# Fitting an antibody to the helix and strand of a Nitrospira PC4 domain

This site poses a problem of mixed chemistry. A helix and a neighboring strand present small hydrophobic patches among glutamates, glutamines and arginines, so a binder has to cover the nonpolar surface while leaving each polar group either a partner or access to water. The target is the transcriptional coactivator p15 (PC4) C-terminal domain-containing protein from Nitrospira, and the binder is an antibody Fv.

Target sequence: MAPQDKKPKPVTTLRCSGIKASIWKNEGMNGPFYNVTVTRSYKGQDGVWKNSESFGLADLEALLVVAQQAKLWVTERSER

Starting design: VH: QVQLQESGPGLVKPSETLSLTCTVSGFDEDDSYYHWVRQAPGKGLEWLGVILDSGKTYYNTPFTSRLTISVDTSKNQFSLKLSSVTAADTAVYYCARRDPDFNIHWGQGTLVTVSS VL: EIVLTQSPDFQSVTPKEKVTITCRASQSVKLALHWYQQKPDQSPKLLIKHGSYRASGIPSRFSGSGSGTDFTLTINSLEAEDAATYYCQQFYGSRWTFGQGTKLEIK

Here is the predicted structure of the unmutated complex.
Amino acid sequence: MAPQDKKPKPVTTLRCSGIKASIWKNEGMNGPFYNVTVTRSYKGQDGVWKNSESFGLADLEALLVVAQQAKLWVTERSER
Amino acid sequence: QVQLQESGPGLVKPSETLSLTCTVSGFDEDDSYYHWVRQAPGKGLEWLGVILDSGKTYYNTPFTSRLTISVDTSKNQFSLKLSSVTAADTAVYYCARRDPDFNIHWGQGTLVTVSS
Amino acid sequence: EIVLTQSPDFQSVTPKEKVTITCRASQSVKLALHWYQQKPDQSPKLLIKHGSYRASGIPSRFSGSGSGTDFTLTINSLEAEDAATYYCQQFYGSRWTFGQGTKLEIK
């Protein structure tokens, strides 16, 4: 189980509609590497914003958008 | 609100260097991309290049030998230098910022005329 | 280089009619395509993001569809203020390309 204090904040979050791709920087033996988490934000009936890891059909297009852009982001920073 | 404003000389002599600065105001984020685009009179939009938050640049192929894009984060500015200009470089020059939501924020544009 | 080809180059249209503009990419850009409106002496204005998402403040008569290589901008019930030049723009990589533009005029 990874310690909670090893993931303080993402270095960036890319969004399309309510779909977010958060990018995390980690230090490895061969320099930095990045991991991406993807969530769907929605407003519950109580008016509170929530996150989900499940995606309906309408969310899948936005998921493709953020995943593509996160890959590009990481690729451009991993080339050095 | 993010706002961008181009500045620099409106008249440049042939063979000299065209130099423009874009001042960015509003919310300042590290993960923005800064582009230059131009439009010759009566023509379409032409992408010139981009500088990423990492400092990495990509230039449109015809401009790789003449174009330099740089950033000064302490002044919230990024700049364009285009060397060895000719009349073909006469255009409206736009700076643009792409934010993490993929909104594009455009400057209002500045006309640069290359003439003797 | 990814080339974007718009159709038509020019169209004269009657108010209240439906207008369709197409953009074809020389290779797949997946969903990495924007549409812009540009009026004379103005900077481009973002209309549609990622092929189908209206930018903030854009009227609902504007819609976009498509993915990959074939994209469509639709204006339902054209208004006089919609006379402008329209551009598609790809951003699949770090490099941008623009279509050649489609000029709309009101009859």

All structures here are predicted, and every verdict on binding is computed from them rather than measured. Binder residues carry the label VH or VL, and numbering is sequential along each chain. Each step edits the running best, which at first is the starting design.

## Around the target helix

Under VH Y58R, the predicted affinity of this binder does not move appreciably. VH Tyr58 only grazes target Glu76 and Glu79, whereas the arginine forms a salt bridge with Glu76, and VH Phe102 gains contact with target Arg15. The ion pair may only repay the cost of taking water away from two charges. The starting design remains the running best.

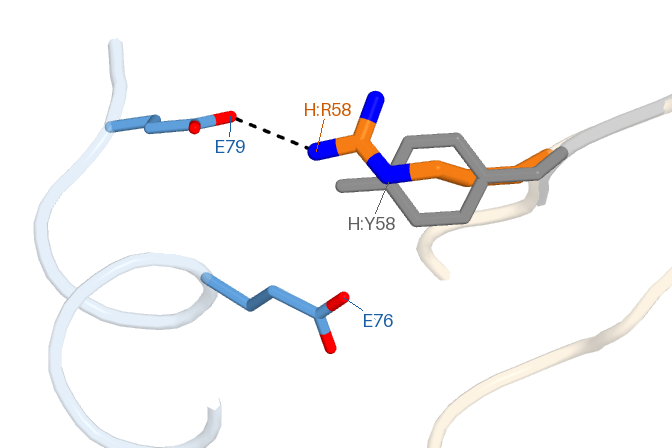
VH Y58R beside target Glu76 and Glu79, with the old side chain in gray, the new one in orange and target residues in blue. Here and below, any dashes link polar atoms that lie close in one sampled model; the text goes by what most predictions agree on, which may be fewer bonds.

The predicted affinity for VL S94G is compromised. VL Ser94 hydrogen-bonds to target Glu76, and with glycine there the complex cannot be modeled reliably. Losing the hydroxyl is a plausible cause, although glycine could also make CDR-L3 more flexible. The serine stays.

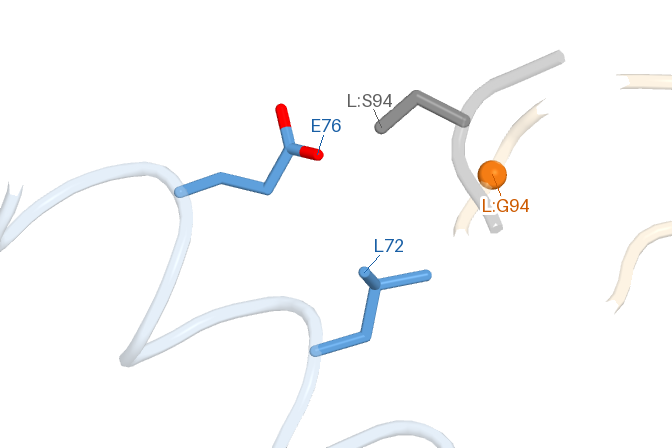
VL S94G shown with target Leu72 and Glu76.

Modeling suggests that VH Y58F + VH F102L, versus the running best, greatly loosens binding to the target. Beforehand, VH Tyr58 lies at the edge of target Glu76 and Glu79, and VH Phe102 rests against target Gln69. The variant has no dependable placement from which to read new contacts. Leucine may be a poor substitute for a flat ring, but this step cannot separate the two edits, and neither is kept.

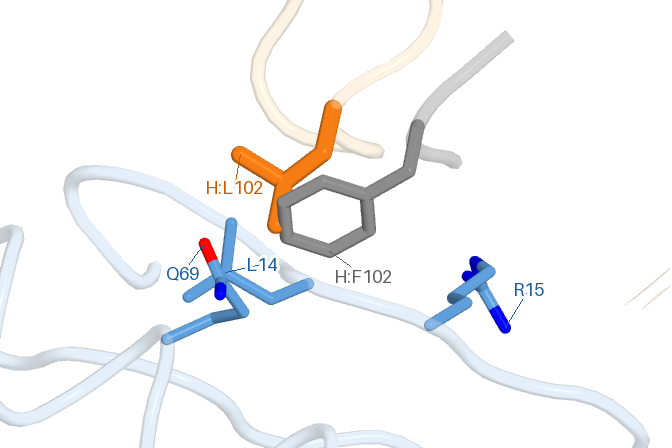
VH F102L shown with target Leu14, Arg15 and Gln69.

The VH D53Y + VH F102V variant, modeled with the target, is seemingly a weaker binder. It gives up both the carboxylate that pairs with target Arg77 and the ring that lies against target Gln69. Either loss could matter, and the variant's position on the target is too uncertain to say more. Both edits are dropped.

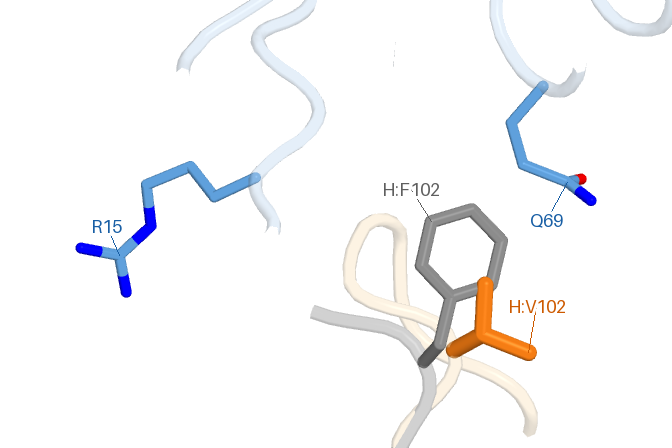
VH F102V, laid onto the earlier design's pose, with target Arg15 and Gln69.

## CDR-L3 and the VH loops

For the VL G93N variant, we'd expect binding to be stronger than the running best's. Like the glycine, VL Asn93 only brushes target Leu72, so its own contacts do not explain the gain. Elsewhere, VH Phe102 now settles against target Leu14. Asparagine might restrain the loop or subtly shift the way the Fv sits. This variant becomes the running best.

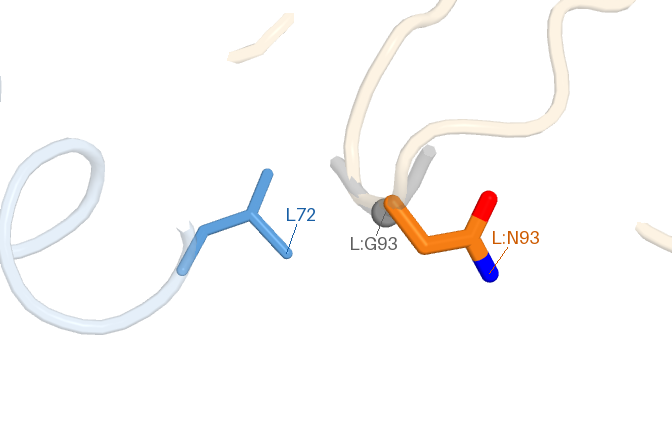
VL G93N shown with target Leu72.

Under VH L52K, predicted affinity moves sharply downward. VH Leu52 lies against target Glu76, and the lysine variant yields no trustworthy arrangement of the complex. A positive charge near a glutamate can look attractive, but glutamate also has a nonpolar stem, and target Arg77 is next door. A branched hydrocarbon probably suits that spot better than a charge that needs water. The leucine is retained.

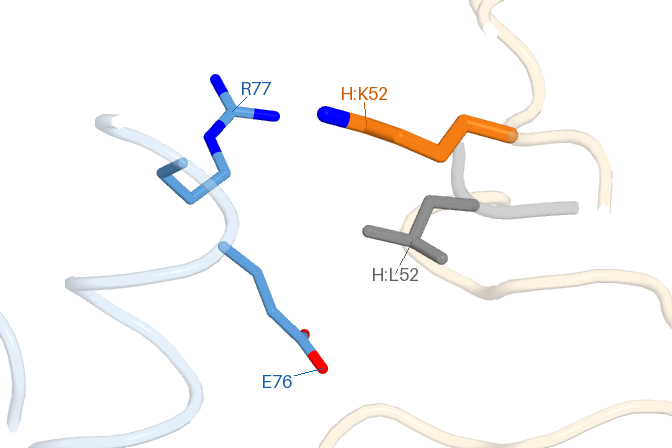
VH L52K shown with target Glu76 and Arg77.

The computed affinity for VH Y33I + VH R98N is improved. VH Tyr33 presses against target Glu76 and Arg77 and hydrogen-bonds to both, while isoleucine just reaches Arg77. VH Arg98 skims target Leu14, and asparagine makes no consistent target contact. VH Tyr58 now leans on target Glu76, but VH Asp31 loses a hydrogen bond to target Trp73 and a salt bridge to target Arg77.

With these polar links gone, the contacts offer little explanation for the gain. Smaller side chains may let the surrounding loops sit more comfortably. Both edits are carried forward.

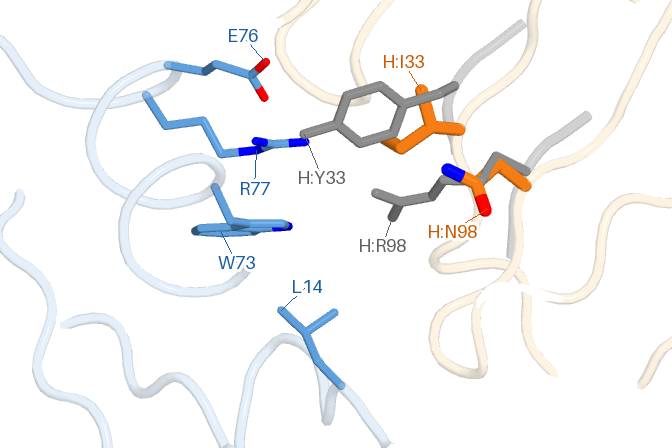
VH Y33I + VH R98N shown with target Leu14, Trp73, Glu76 and Arg77.

The modeled complex suggests that VL Y92F + VL S94I loosens binding by a wide margin. Either ring at VL position 92 makes only glancing contact with target Gln68 and Leu72. VL Ile94 still lies against target Glu76 but cannot supply the serine's hydrogen bond, and VH Tyr58 switches from packing against that glutamate to hydrogen-bonding with it. Together with the glycine result, this points to a role for the serine hydroxyl, though VL Y92F may share the blame. The pair is set aside.

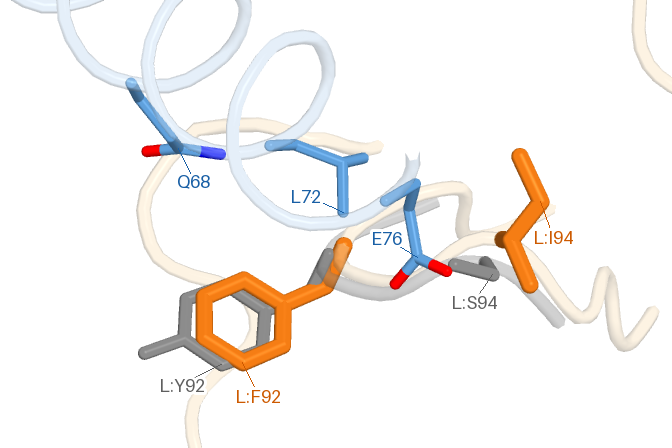
VL Y92F + VL S94I shown with target Gln68, Leu72 and Glu76.

The VH I33Y variant, modeled in complex with the target, appears to be a much weaker binder. Where isoleucine hardly reaches target Arg77, tyrosine restores hydrogen bonds to it and to Glu76. VH Lys56 also gains a salt bridge with target Glu79 and VH Phe102 meets target Arg15, while VH Tyr58 loses its packing against target Glu76. This single reversal shows that isoleucine is favored in this background, perhaps because the two tyrosines compete around the same glutamate. VH Ile33 stays.

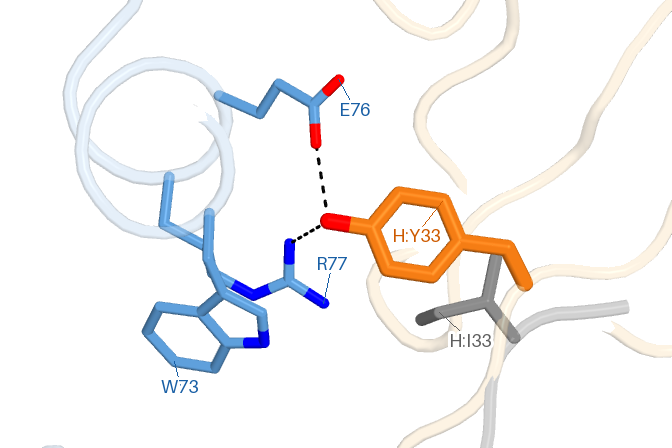
VH I33Y shown with target Trp73, Glu76 and Arg77.

For VH Y58R in the present background, we'd expect binding to be far weaker than the running best's. The tyrosine now lies against target Glu76, and arginine makes only faint contact there, without the salt bridge of the first step. VH Phe102 again gains contact with target Arg15. The once neutral edit is presumably costly because the ring has since acquired a packing role, and it is not kept.

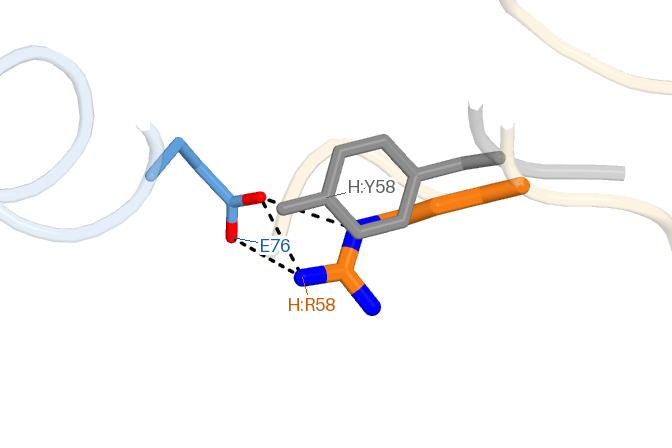
VH Y58R shown with target Glu76.

## The middle of the helix

Under VH F102L + VL Y92L, modeled affinity falls steeply. In the running best, VH Phe102 spans target Leu14 on the strand and Gln69 on the helix, while VL Tyr92 lightly touches target Gln68 and Leu72. The double leucine variant cannot be placed with confidence. Every variant lacking VH Phe102 has fared worse, which suggests that the ring matters, although each also carries a second edit. Both aromatics remain.

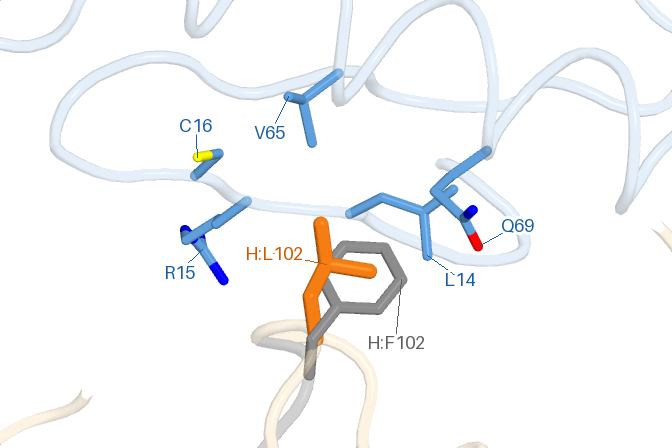
VH F102L shown with target Leu14, Arg15, Cys16, Val65 and Gln69.

The expected affinity for VL L31N + VL H50L is reduced. VL Leu31 covers target Glu61 and Val65, whereas asparagine keeps only Val65 and adds a hydrogen bond to target Gln69. VL Leu50 extends the histidine's contact with target Val65 to Cys16 and Gln69. VH Tyr58 gains a hydrogen bond to target Glu76 and VH Phe102 reaches target Arg15, but VL Phe91 loses its contact with target Gln69. The new contacts may be displacing better ones, and neither edit is adopted.

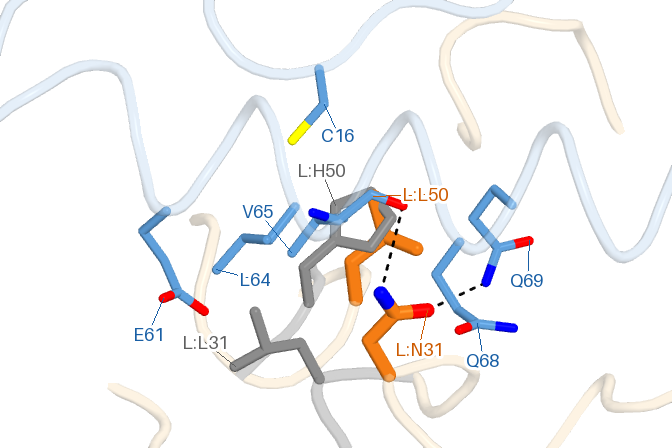
VL L31N + VL H50L shown with target Cys16, Glu61, Leu64, Val65, Gln68 and Gln69.

The modeled complex suggests that VH Y58F + VL F91R, versus the running best, tightens binding to the target. VH Phe58 keeps a ring against target Glu76, and VL Arg91 replaces packing against target Gln69 with a backbone-mediated hydrogen bond to that residue. Further packing appears between VH Leu52 and target Arg77, VH Phe102 and target Arg15, and VL His50 and target Cys16. The gain may reflect a closer fit across the site, and neither edit can be credited alone. Both enter the running best.

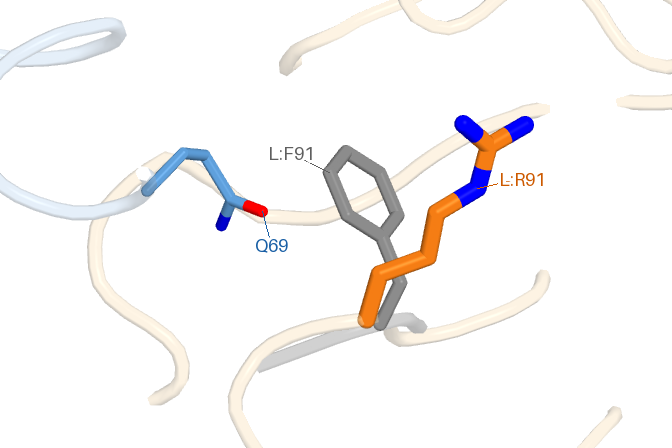
VL F91R shown with target Gln69.

## The target strand and CDR-H1

The VH E29W + VH D101Y variant, as modeled, is seemingly a weaker binder. VH Glu29 grazes target Lys9, while tryptophan finds no lasting partner. VH Tyr101 lies against target Arg15, which the aspartate only brushes in the running best. Meanwhile, VL His50 loses contact with target Cys16, and VL Tyr53 loses its hydrogen bond to target Glu61. Removing acids near basic target residues may cost attraction, or the added bulk may shift the Fv. The edits are discarded.

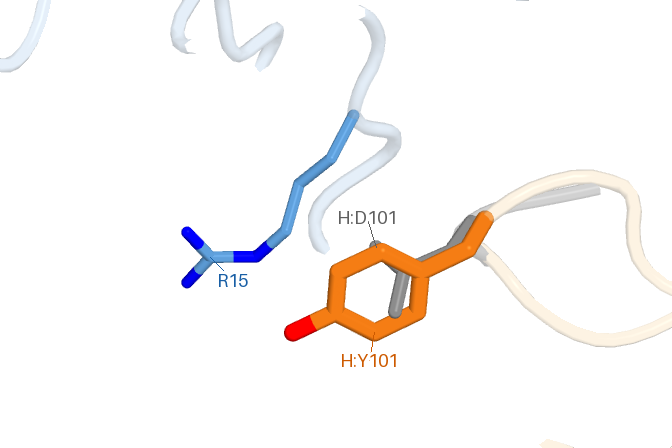
VH D101Y shown with target Arg15.

For VH I33Y, now alongside VH Phe58 and VL Arg91, we'd expect binding to be on par with the running best's. In place of isoleucine's light touch on target Arg77, tyrosine lies against target Trp73 and Glu76 and hydrogen-bonds to Glu76 and Arg77. VH Asp31 regains its links to target Trp73 and Arg77. In exchange, VH Leu52 loses its packing against target Glu76, and VH Asp53 its salt bridge with target Arg77. Gains and losses appear to cancel, so the running best keeps isoleucine.

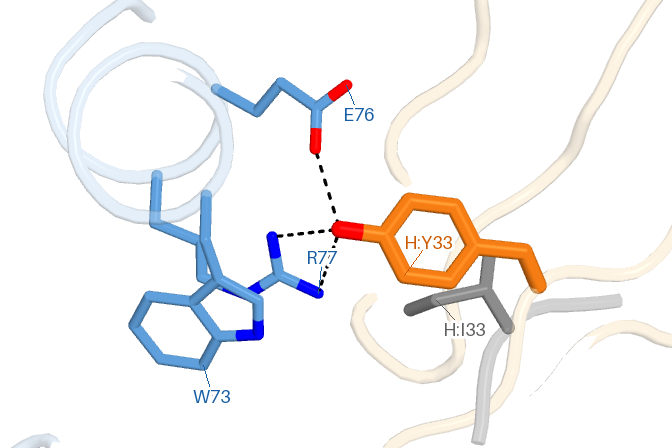
VH I33Y shown with target Trp73, Glu76 and Arg77.

## The whole interface

The best design overall carries VH Y33I + VH Y58F + VH R98N + VL F91R + VL G93N. Its interface is modeled with confidence, and it is predicted to bind far better than the starting design.

Final design: VH: QVQLQESGPGLVKPSETLSLTCTVSGFDEDDSIYHWVRQAPGKGLEWLGVILDSGKTFYNTPFTSRLTISVDTSKNQFSLKLSSVTAADTAVYYCARNDPDFNIHWGQGTLVTVSS VL: EIVLTQSPDFQSVTPKEKVTITCRASQSVKLALHWYQQKPDQSPKLLIKHGSYRASGIPSRFSGSGSGTDFTLTINSLEAEDAATYYCQQRYNSRWTFGQGTKLEIK

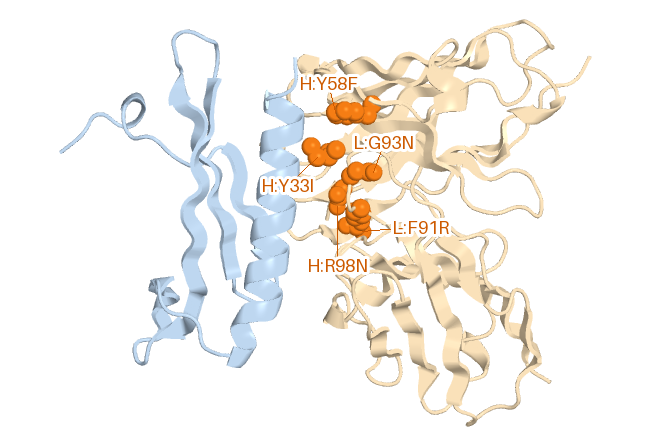
The final complex, with the target in pale blue, the binder in pale orange and side chains that differ from the start as orange spheres.

Around target Glu76 and Arg77, the predictions favor nonpolar cover combined with well-placed polar partners. That means leucine at VH 52, an aromatic ring at VH 58, a small hydrogen-bonding serine at VL 94 and probably an acid at VH 53. At VH 33, isoleucine matches or beats tyrosine, depending on its neighbors. Asparagine is preferred to glycine at VL 93, while VH Asn98 and VL Arg91 are supported only as members of pairs.

Between strand and helix, the favored designs keep VH Phe102 across target Leu14, Arg15 and Gln69, with VH Asp31 and VH Pro100 holding the strand in the final model. VL Leu31, VL His50 and VL Tyr53 cover the patch formed by target Cys16, Glu61 and Val65, and VL Lys30 and VL Tyr92 meet target Gln68.

The predictions argue against lysine at VH 52, arginine at VH 58 and loss of the VL Ser94 hydroxyl. With less certainty, they also discourage shrinking VH Phe102 or replacing the acids at VH 29 and 101 with large aromatics. An added hydrogen bond or salt bridge does not by itself promise tighter predicted binding here, so each should be weighed against the contacts it displaces.